# Substitutions in a minibinder against an IrrE N-terminal-like domain

The target is an IrrE N-terminal-like domain-containing protein from Cytophagales.

Target sequence: MNAFDLIRNGGIDVQHVATTLDIELMLYDFGDDVSGVLLRDGDKAKIGYSTQTGLLRQRFTIAHELGHYILNHQRQGVFVDTPEKYFTLFRDSRSSTGEDFQEREANAFGAALLMPRELLIEAATNIYQTGITRNEDYDIVPVLADNFKVSKLAMSIRLTNLDLVW

Starting binder, the first baseline: DDDDDDDDDKRKRLKRRLKSALDDIMKKALGKDDAEEEFLKKLDDDDGRRRRRRRYKKVEEAADLLVKVYLKFIKKLN

This is the structural model for those sequences.
Amino acid sequence: MNAFDLIRNGGIDVQHVATTLDIELMLYDFGDDVSGVLLRDGDKAKIGYSTQTGLLRQRFTIAHELGHYILNHQRQGVFVDTPEKYFTLFRDSRSSTGEDFQEREANAFGAALLMPRELLIEAATNIYQTGITRNEDYDIVPVLADNFKVSKLAMSIRLTNLDLVW
Amino acid sequence: DDDDDDDDDKRKRLKRRLKSALDDIMKKALGKDDAEEEFLKKLDDDDGRRRRRRRYKKVEEAADLLVKVYLKFIKKLN
Repeated sequence: MNAFDLIRNGGIDVQHVATTLDIELMLYDFGDDVSGVLLRDGDKAKIGYSTQTGLLRQRFTIAHELGHYILNHQRQGVFVDTPEKYFTLFRDSRSSTGEDFQEREANAFGAALLMPRELLIEAATNIYQTGITRNEDYDIVPVLADNFKVSKLAMSIRLTNLDLVW
Repeated sequence: DDDDDDDDDKRKRLKRRLKSALDDIMKKALGKDDAEEEFLKKLDDDDGRRRRRRRYKKVEEAADLLVKVYLKFIKKLN
């Protein structure tokens, strides 16, 4: 599927990806301290996400927990992510434990799932070739973030990590 | 109703194929099944940095594989 097909469908449907993998999705009111939870019991898995966050954050939370599931970071039990933990690991690469590296891997997986490198390059190329980017006031980051249904912060970090910055 | 059972079978086959392919990707990055433990032991030296780079490349490959497999699955449902 090319970038136009993905954009027309409102970005990748991470809720449907999870259910396609036979992962149960659960909405919880976790309060302010929890963004998401991955529960594993053998081959069964559930992803919980908070009703207290906006839809873009919910999408990234699900993608992040899918990262833990796909990369087999947590085999049994409950894994709780907080908004503070999520942003700290995403911005700070210092680590004294493997858990910190697992969170960074889950973030990297989530970012790659929501913002695939090849589709980002294609989308950015189309925007630049249409002449819209010749407007000196034009910022491509909000446009890409909207196309891929992610926050501007997530898109900015992704573009920096891919060396696609301006 | 019977279509729901057929869809469940397709999803189970997809999950098994995806898990097998992802296991192969992760094994190639680390060489053995104890990838997480070896990763932790090597965090702060030059070998650890090289293993982390290979690991992150495989993380990207795993996400790309999931996207490709999922999009093929949706196409077959439609």

All structures and effects on binding are computed, and none has been tested experimentally.

## 1. L66Y and V67W

On binder helix 3, L66 contacts target V17, F109 and L113, and V67 contacts target I12, L113 and P116. Introduced together, L66Y and V67W give a much lower predicted affinity and are discarded. No reliable bound arrangement emerges, suggesting that this hydrophobic patch cannot accommodate both large rings.

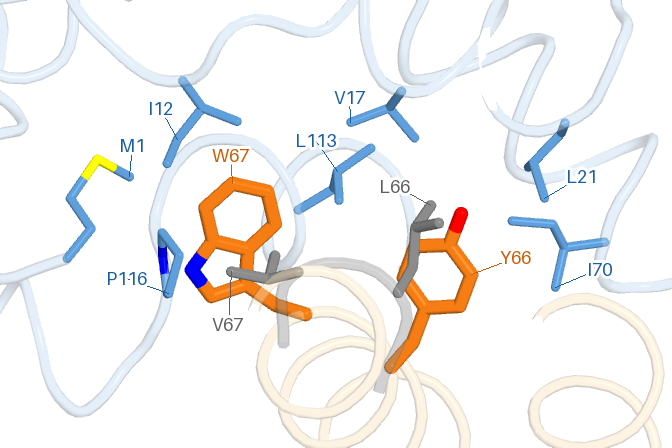
L66Y and V67W near target I12, V17, L113 and P116, with old side chains gray, new ones orange and target residues blue. In every panel, a dashed line is a polar contact in that particular model; a bond that most other predictions lack is treated as absent in the text.

## 2. L40Y and Y56N

L40 on binder helix 2 has no stable target contact, whereas Y56 on helix 3 meets target R104, E105 and A108, hydrogen-bonding to R104. Modeled binding after L40Y and Y56N remains comparable, and the baseline stands. Neither new residue engages the target, so the tyrosine appears dispensable, although a new salt bridge from binder K15 to target D22 may compensate.

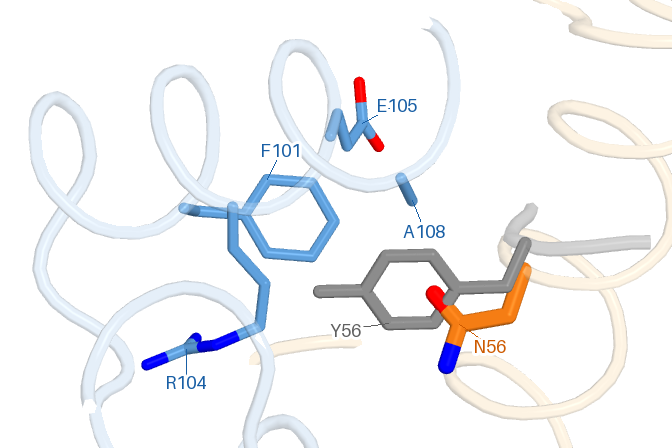
Y56N beside target R104, E105 and A108.

## 3. E36K and A62E

E36 on binder helix 2 lacks a lasting contact, and A62 on helix 3 grazes target I70 and F109. With E36K and A62E included, the binder is expected to fall far behind the baseline, which stays. The complex cannot be modeled confidently. Burying glutamate against nonpolar residues is a plausible cause, though E36K may contribute.

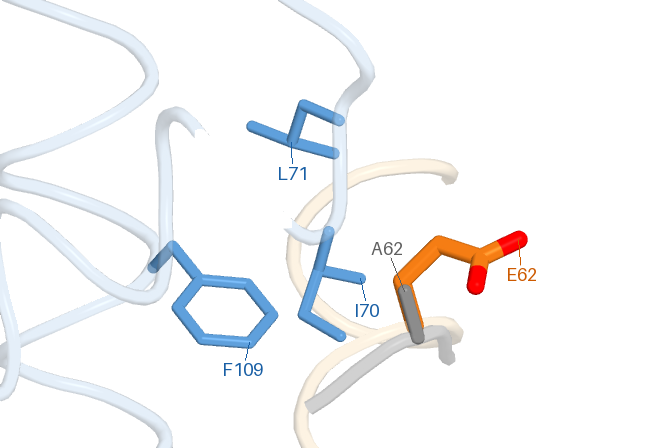
A62E beside target I70, L71 and F109.

## 4. R55K and Y56L

On helix 3, binder R55 forms a salt bridge with target E105, while Y56 hydrogen-bonds to target R104. R55K and Y56L conserve predicted affinity and are not adopted. The binder shifts, lysine keeps the bridge, and both new residues reach target F101, perhaps offsetting the lost hydrogen bond.

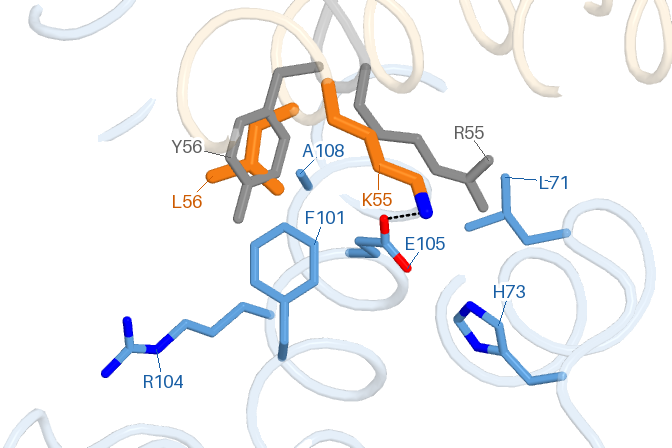
R55K and Y56L near target F101, R104 and E105.

## 5. Y70L and L71K

Late in helix 3, binder Y70 lies against target I12, H16 and V17, hydrogen-bonding to H16, and binder L71 touches target M1. Computed binding after Y70L and L71K deteriorates sharply, and both are dropped. L70 keeps these neighbors without the hydrogen bond, K71 meets target M1 and L6, and binder V67 leaves target L113. Losing the ring or placing charge among hydrophobic residues could be responsible.

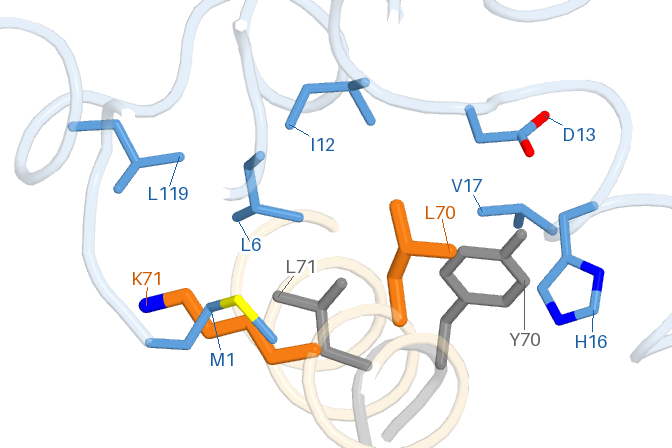
Y70L and L71K near target M1, L6, I12, H16 and V17.

## 6. A62Q and L66F

Binder A62 lightly touches target I70 and F109, a helical turn from L66, which rests on target V17, F109 and L113. With A62Q and L66F, the binder is predicted to underperform the baseline, which is retained. F66 additionally reaches target L21 and I70, but Q62 finds no stable partner and the binder moves. The extra bulk may disturb how the helix sits.

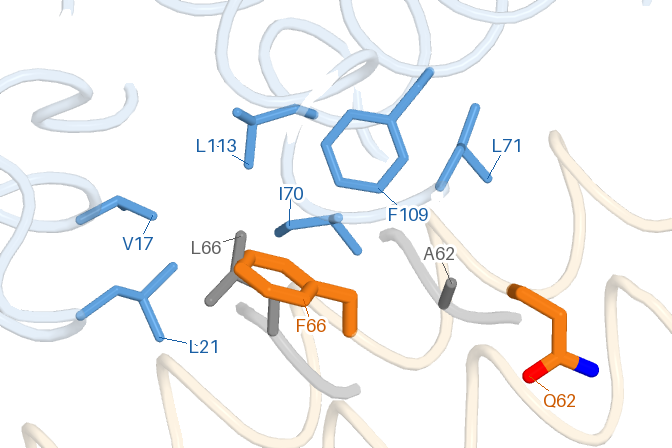
A62Q and L66F near target L21, I70, F109 and L113.

## 7. L40I and I74L

Binder L40 has no persistent contact, and I74, near the end of helix 3, only brushes target H16. L40I and I74L give an essentially unchanged computed affinity and are not kept. The new side chains behave like the old, as seems reasonable for isomer swaps at peripheral sites.

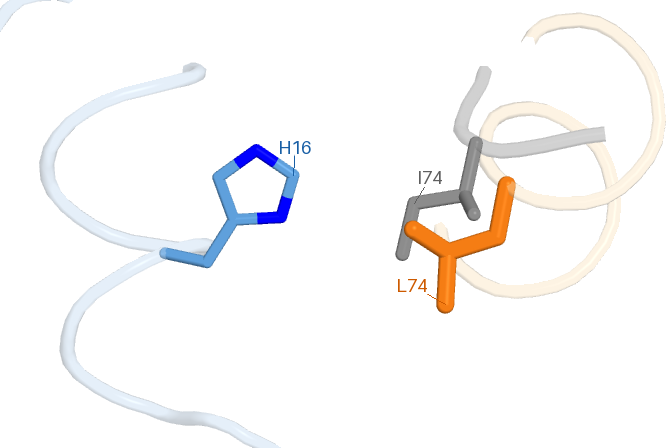
I74L beside target H16.

## 8. K41R and D64E

Neither K41 on binder helix 2 nor D64 on helix 3 engages the target consistently. Predicted binding after K41R and D64E improves, and this variant becomes the baseline. In a shifted complex, E64 touches target P116, hydrogen-bonds to the R117 backbone and forms a salt bridge with R158, while R41 grazes target E105. Glutamate's longer reach is the likelier explanation, although neither substitution is tested alone.

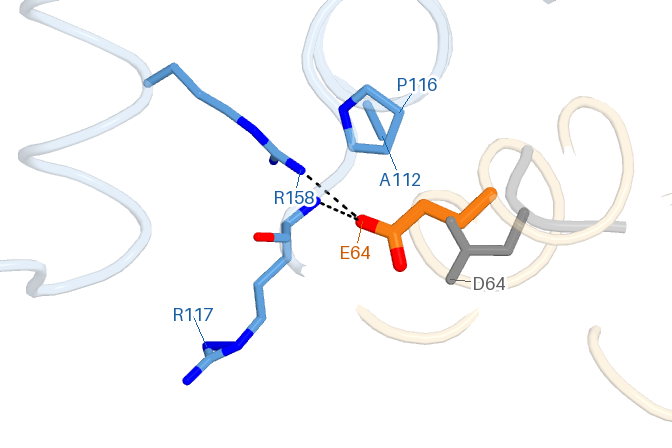
D64E near target P116, R117 and R158.

## 9. L18F and Y70F

L18 on binder helix 1 now contacts target T20, and Y70 still hydrogen-bonds to target H16. With L18F and Y70F, the binder is expected to outbind the baseline, and both are carried forward. F18 spans target T20 and L21, and F70 stays against target H16 and V17. Broader nonpolar packing may explain the gain, and the hydroxyl seems unnecessary when the ring remains.

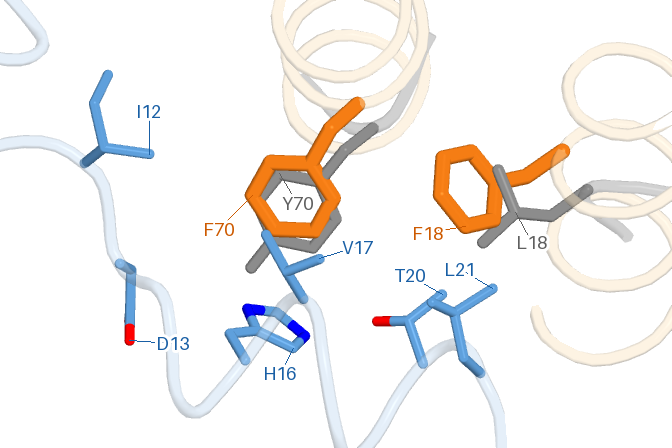
L18F and Y70F near target H16, V17, T20 and L21.

## 10. L71I and F73N

On helix 3, binder L71 contacts target M1, and F73 covers target T20. L71I and F73N severely compromise predicted affinity and are discarded. I71 switches to target L6, and N73 holds no contact. Replacing the ring with a small polar group probably costs packing, though the change at position 71 may also matter.

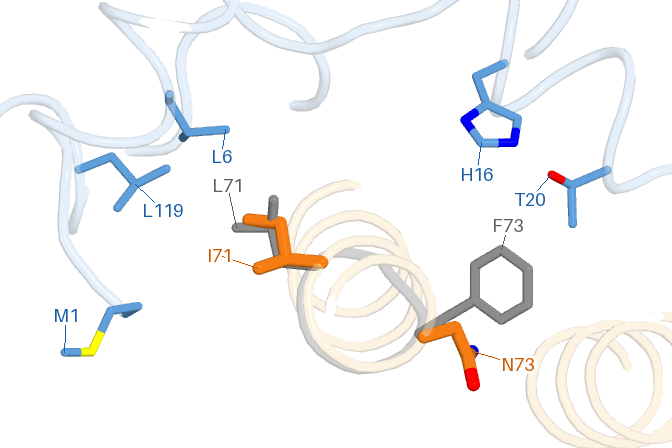
L71I and F73N near target M1, L6 and T20.

## 11. D8E and Y56I

D8 on binder helix 1 has no stable contact, and Y56 now rests on target R104 and E105. Modeled binding after D8E and Y56I improves, setting a new baseline. E8 remains unengaged, while I56 adds target F101 and A108. Since the asparagine and leucine variants bring no gain, isoleucine's β-branched shape may fit particularly well, but the accompanying substitutions differ.

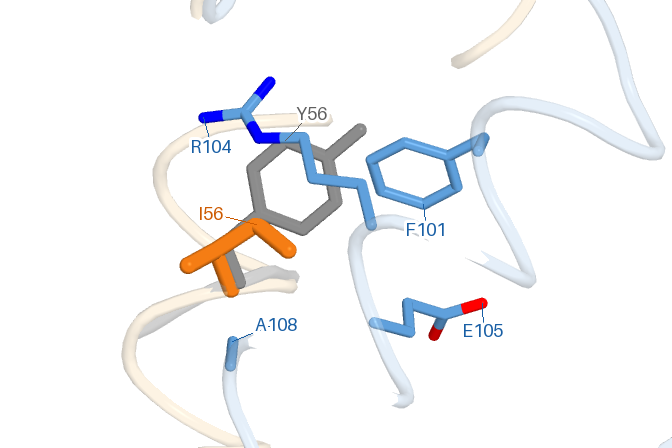
Y56I among target F101, R104, E105 and A108.

## 12. R52K and I74K

R52 on binder helix 3 hydrogen-bonds to the target S95 backbone and contacts S96 and F101, despite the like charge of nearby R104. Binder I74 skims target H16. With R52K and I74K, the binder is predicted to trail far behind the baseline, which stands. K52 retains only target F101, and K74 grazes target D13 and H16. Lysine may be too short to replace arginine at the loop.

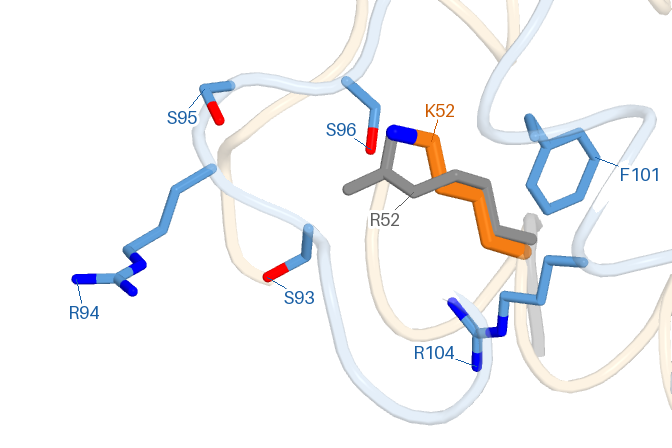
R52K near target S95, S96, F101 and R104.

## 13. K12R and M26L

On helix 1, binder K12 lacks a regular contact, and M26 touches target I70. K12R and M26L leave computed affinity about the same and are not adopted. R12 stays unengaged and L26 keeps the contact, suggesting that either nonpolar side chain serves there.

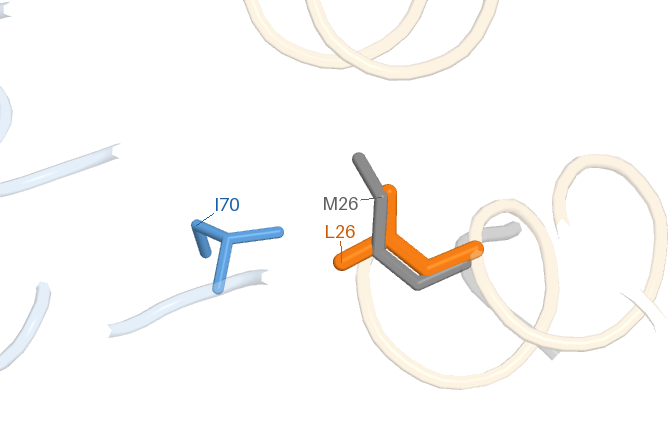
M26L beside target I70.

## 14. R52K and L66T

Binder R52 holds the target loop at S95 and S96, and L66 contacts target F109 and L113. Predicted binding after R52K and L66T weakens, and both are dropped. K52 again loses the loop, and the smaller, polar T66 loses target F109. Either loss could account for the decline.

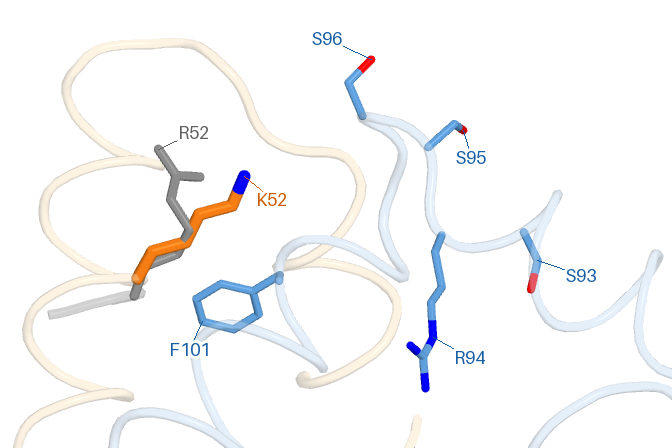
R52K near target S95, S96 and F101.

## 15. R52K and V67S

Binder R52 engages the same loop, and V67 sits against target L113 and P116. With R52K and V67S, the binder is expected to underperform the baseline, which is retained. K52 releases the loop, and S67 trades nonpolar packing for a hydrogen bond to the target L113 backbone. Every R52K variant fares worse, which implicates that substitution without isolating it.

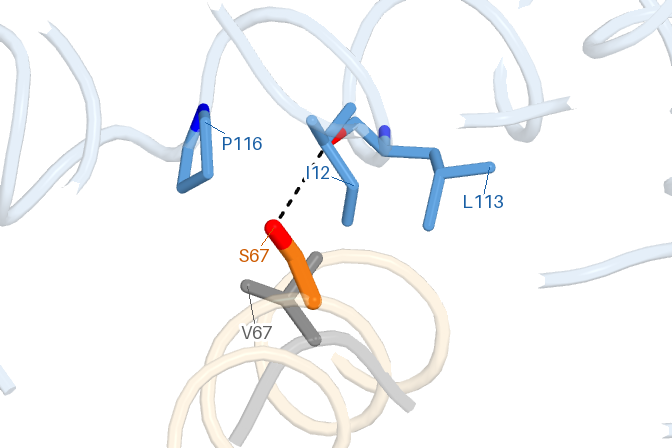
V67S near target I12, L113 and P116.

## Final design and target preferences

The best design is variant 11, carrying D8E, L18F, K41R, Y56I, D64E and Y70F. Its interface is modeled confidently, and its predicted binding is far better than that of the starting binder.

Final sequence: DDDDDDDEDKRKRLKRRFKSALDDIMKKALGKDDAEEEFLRKLDDDDGRRRRRRRIKKVEEAAELLVKVFLKFIKKLN

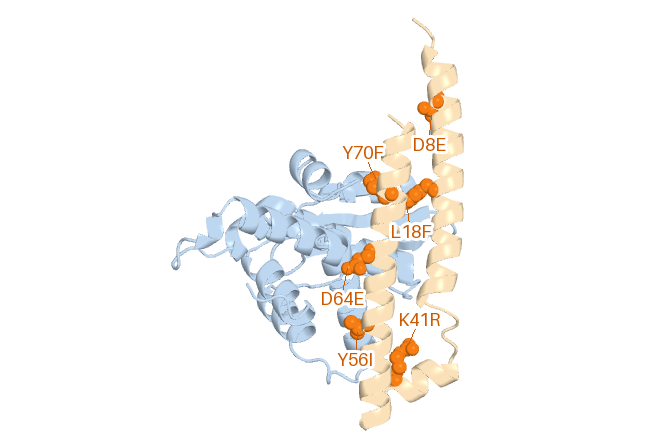
The final complex, with the target pale blue, the binder pale orange and substituted side chains as orange spheres.

The predictions favor a binder whose helix 3 presents compact nonpolar residues (V59, A63, L66 and V67) to the target surface around F109 and L113. Alongside these, they favor isoleucine at binder position 56 against target F101 and A108, leucine at 71 against target M1, and phenylalanines at 18, 70 and 73 along the target helix from H16 to L21. Long charged side chains suit the polar sites, with binder R52 reaching the target S95 backbone and binder E64 reaching target R158 and the R117 backbone.

Because substitutions are paired, individual preferences remain inferences. The predictions disfavor larger polar residues at binder position 62, bulky rings or small polar residues at 66 and 67, loss of the rings at 70 and 73, and lysine at 52, 71 or 74.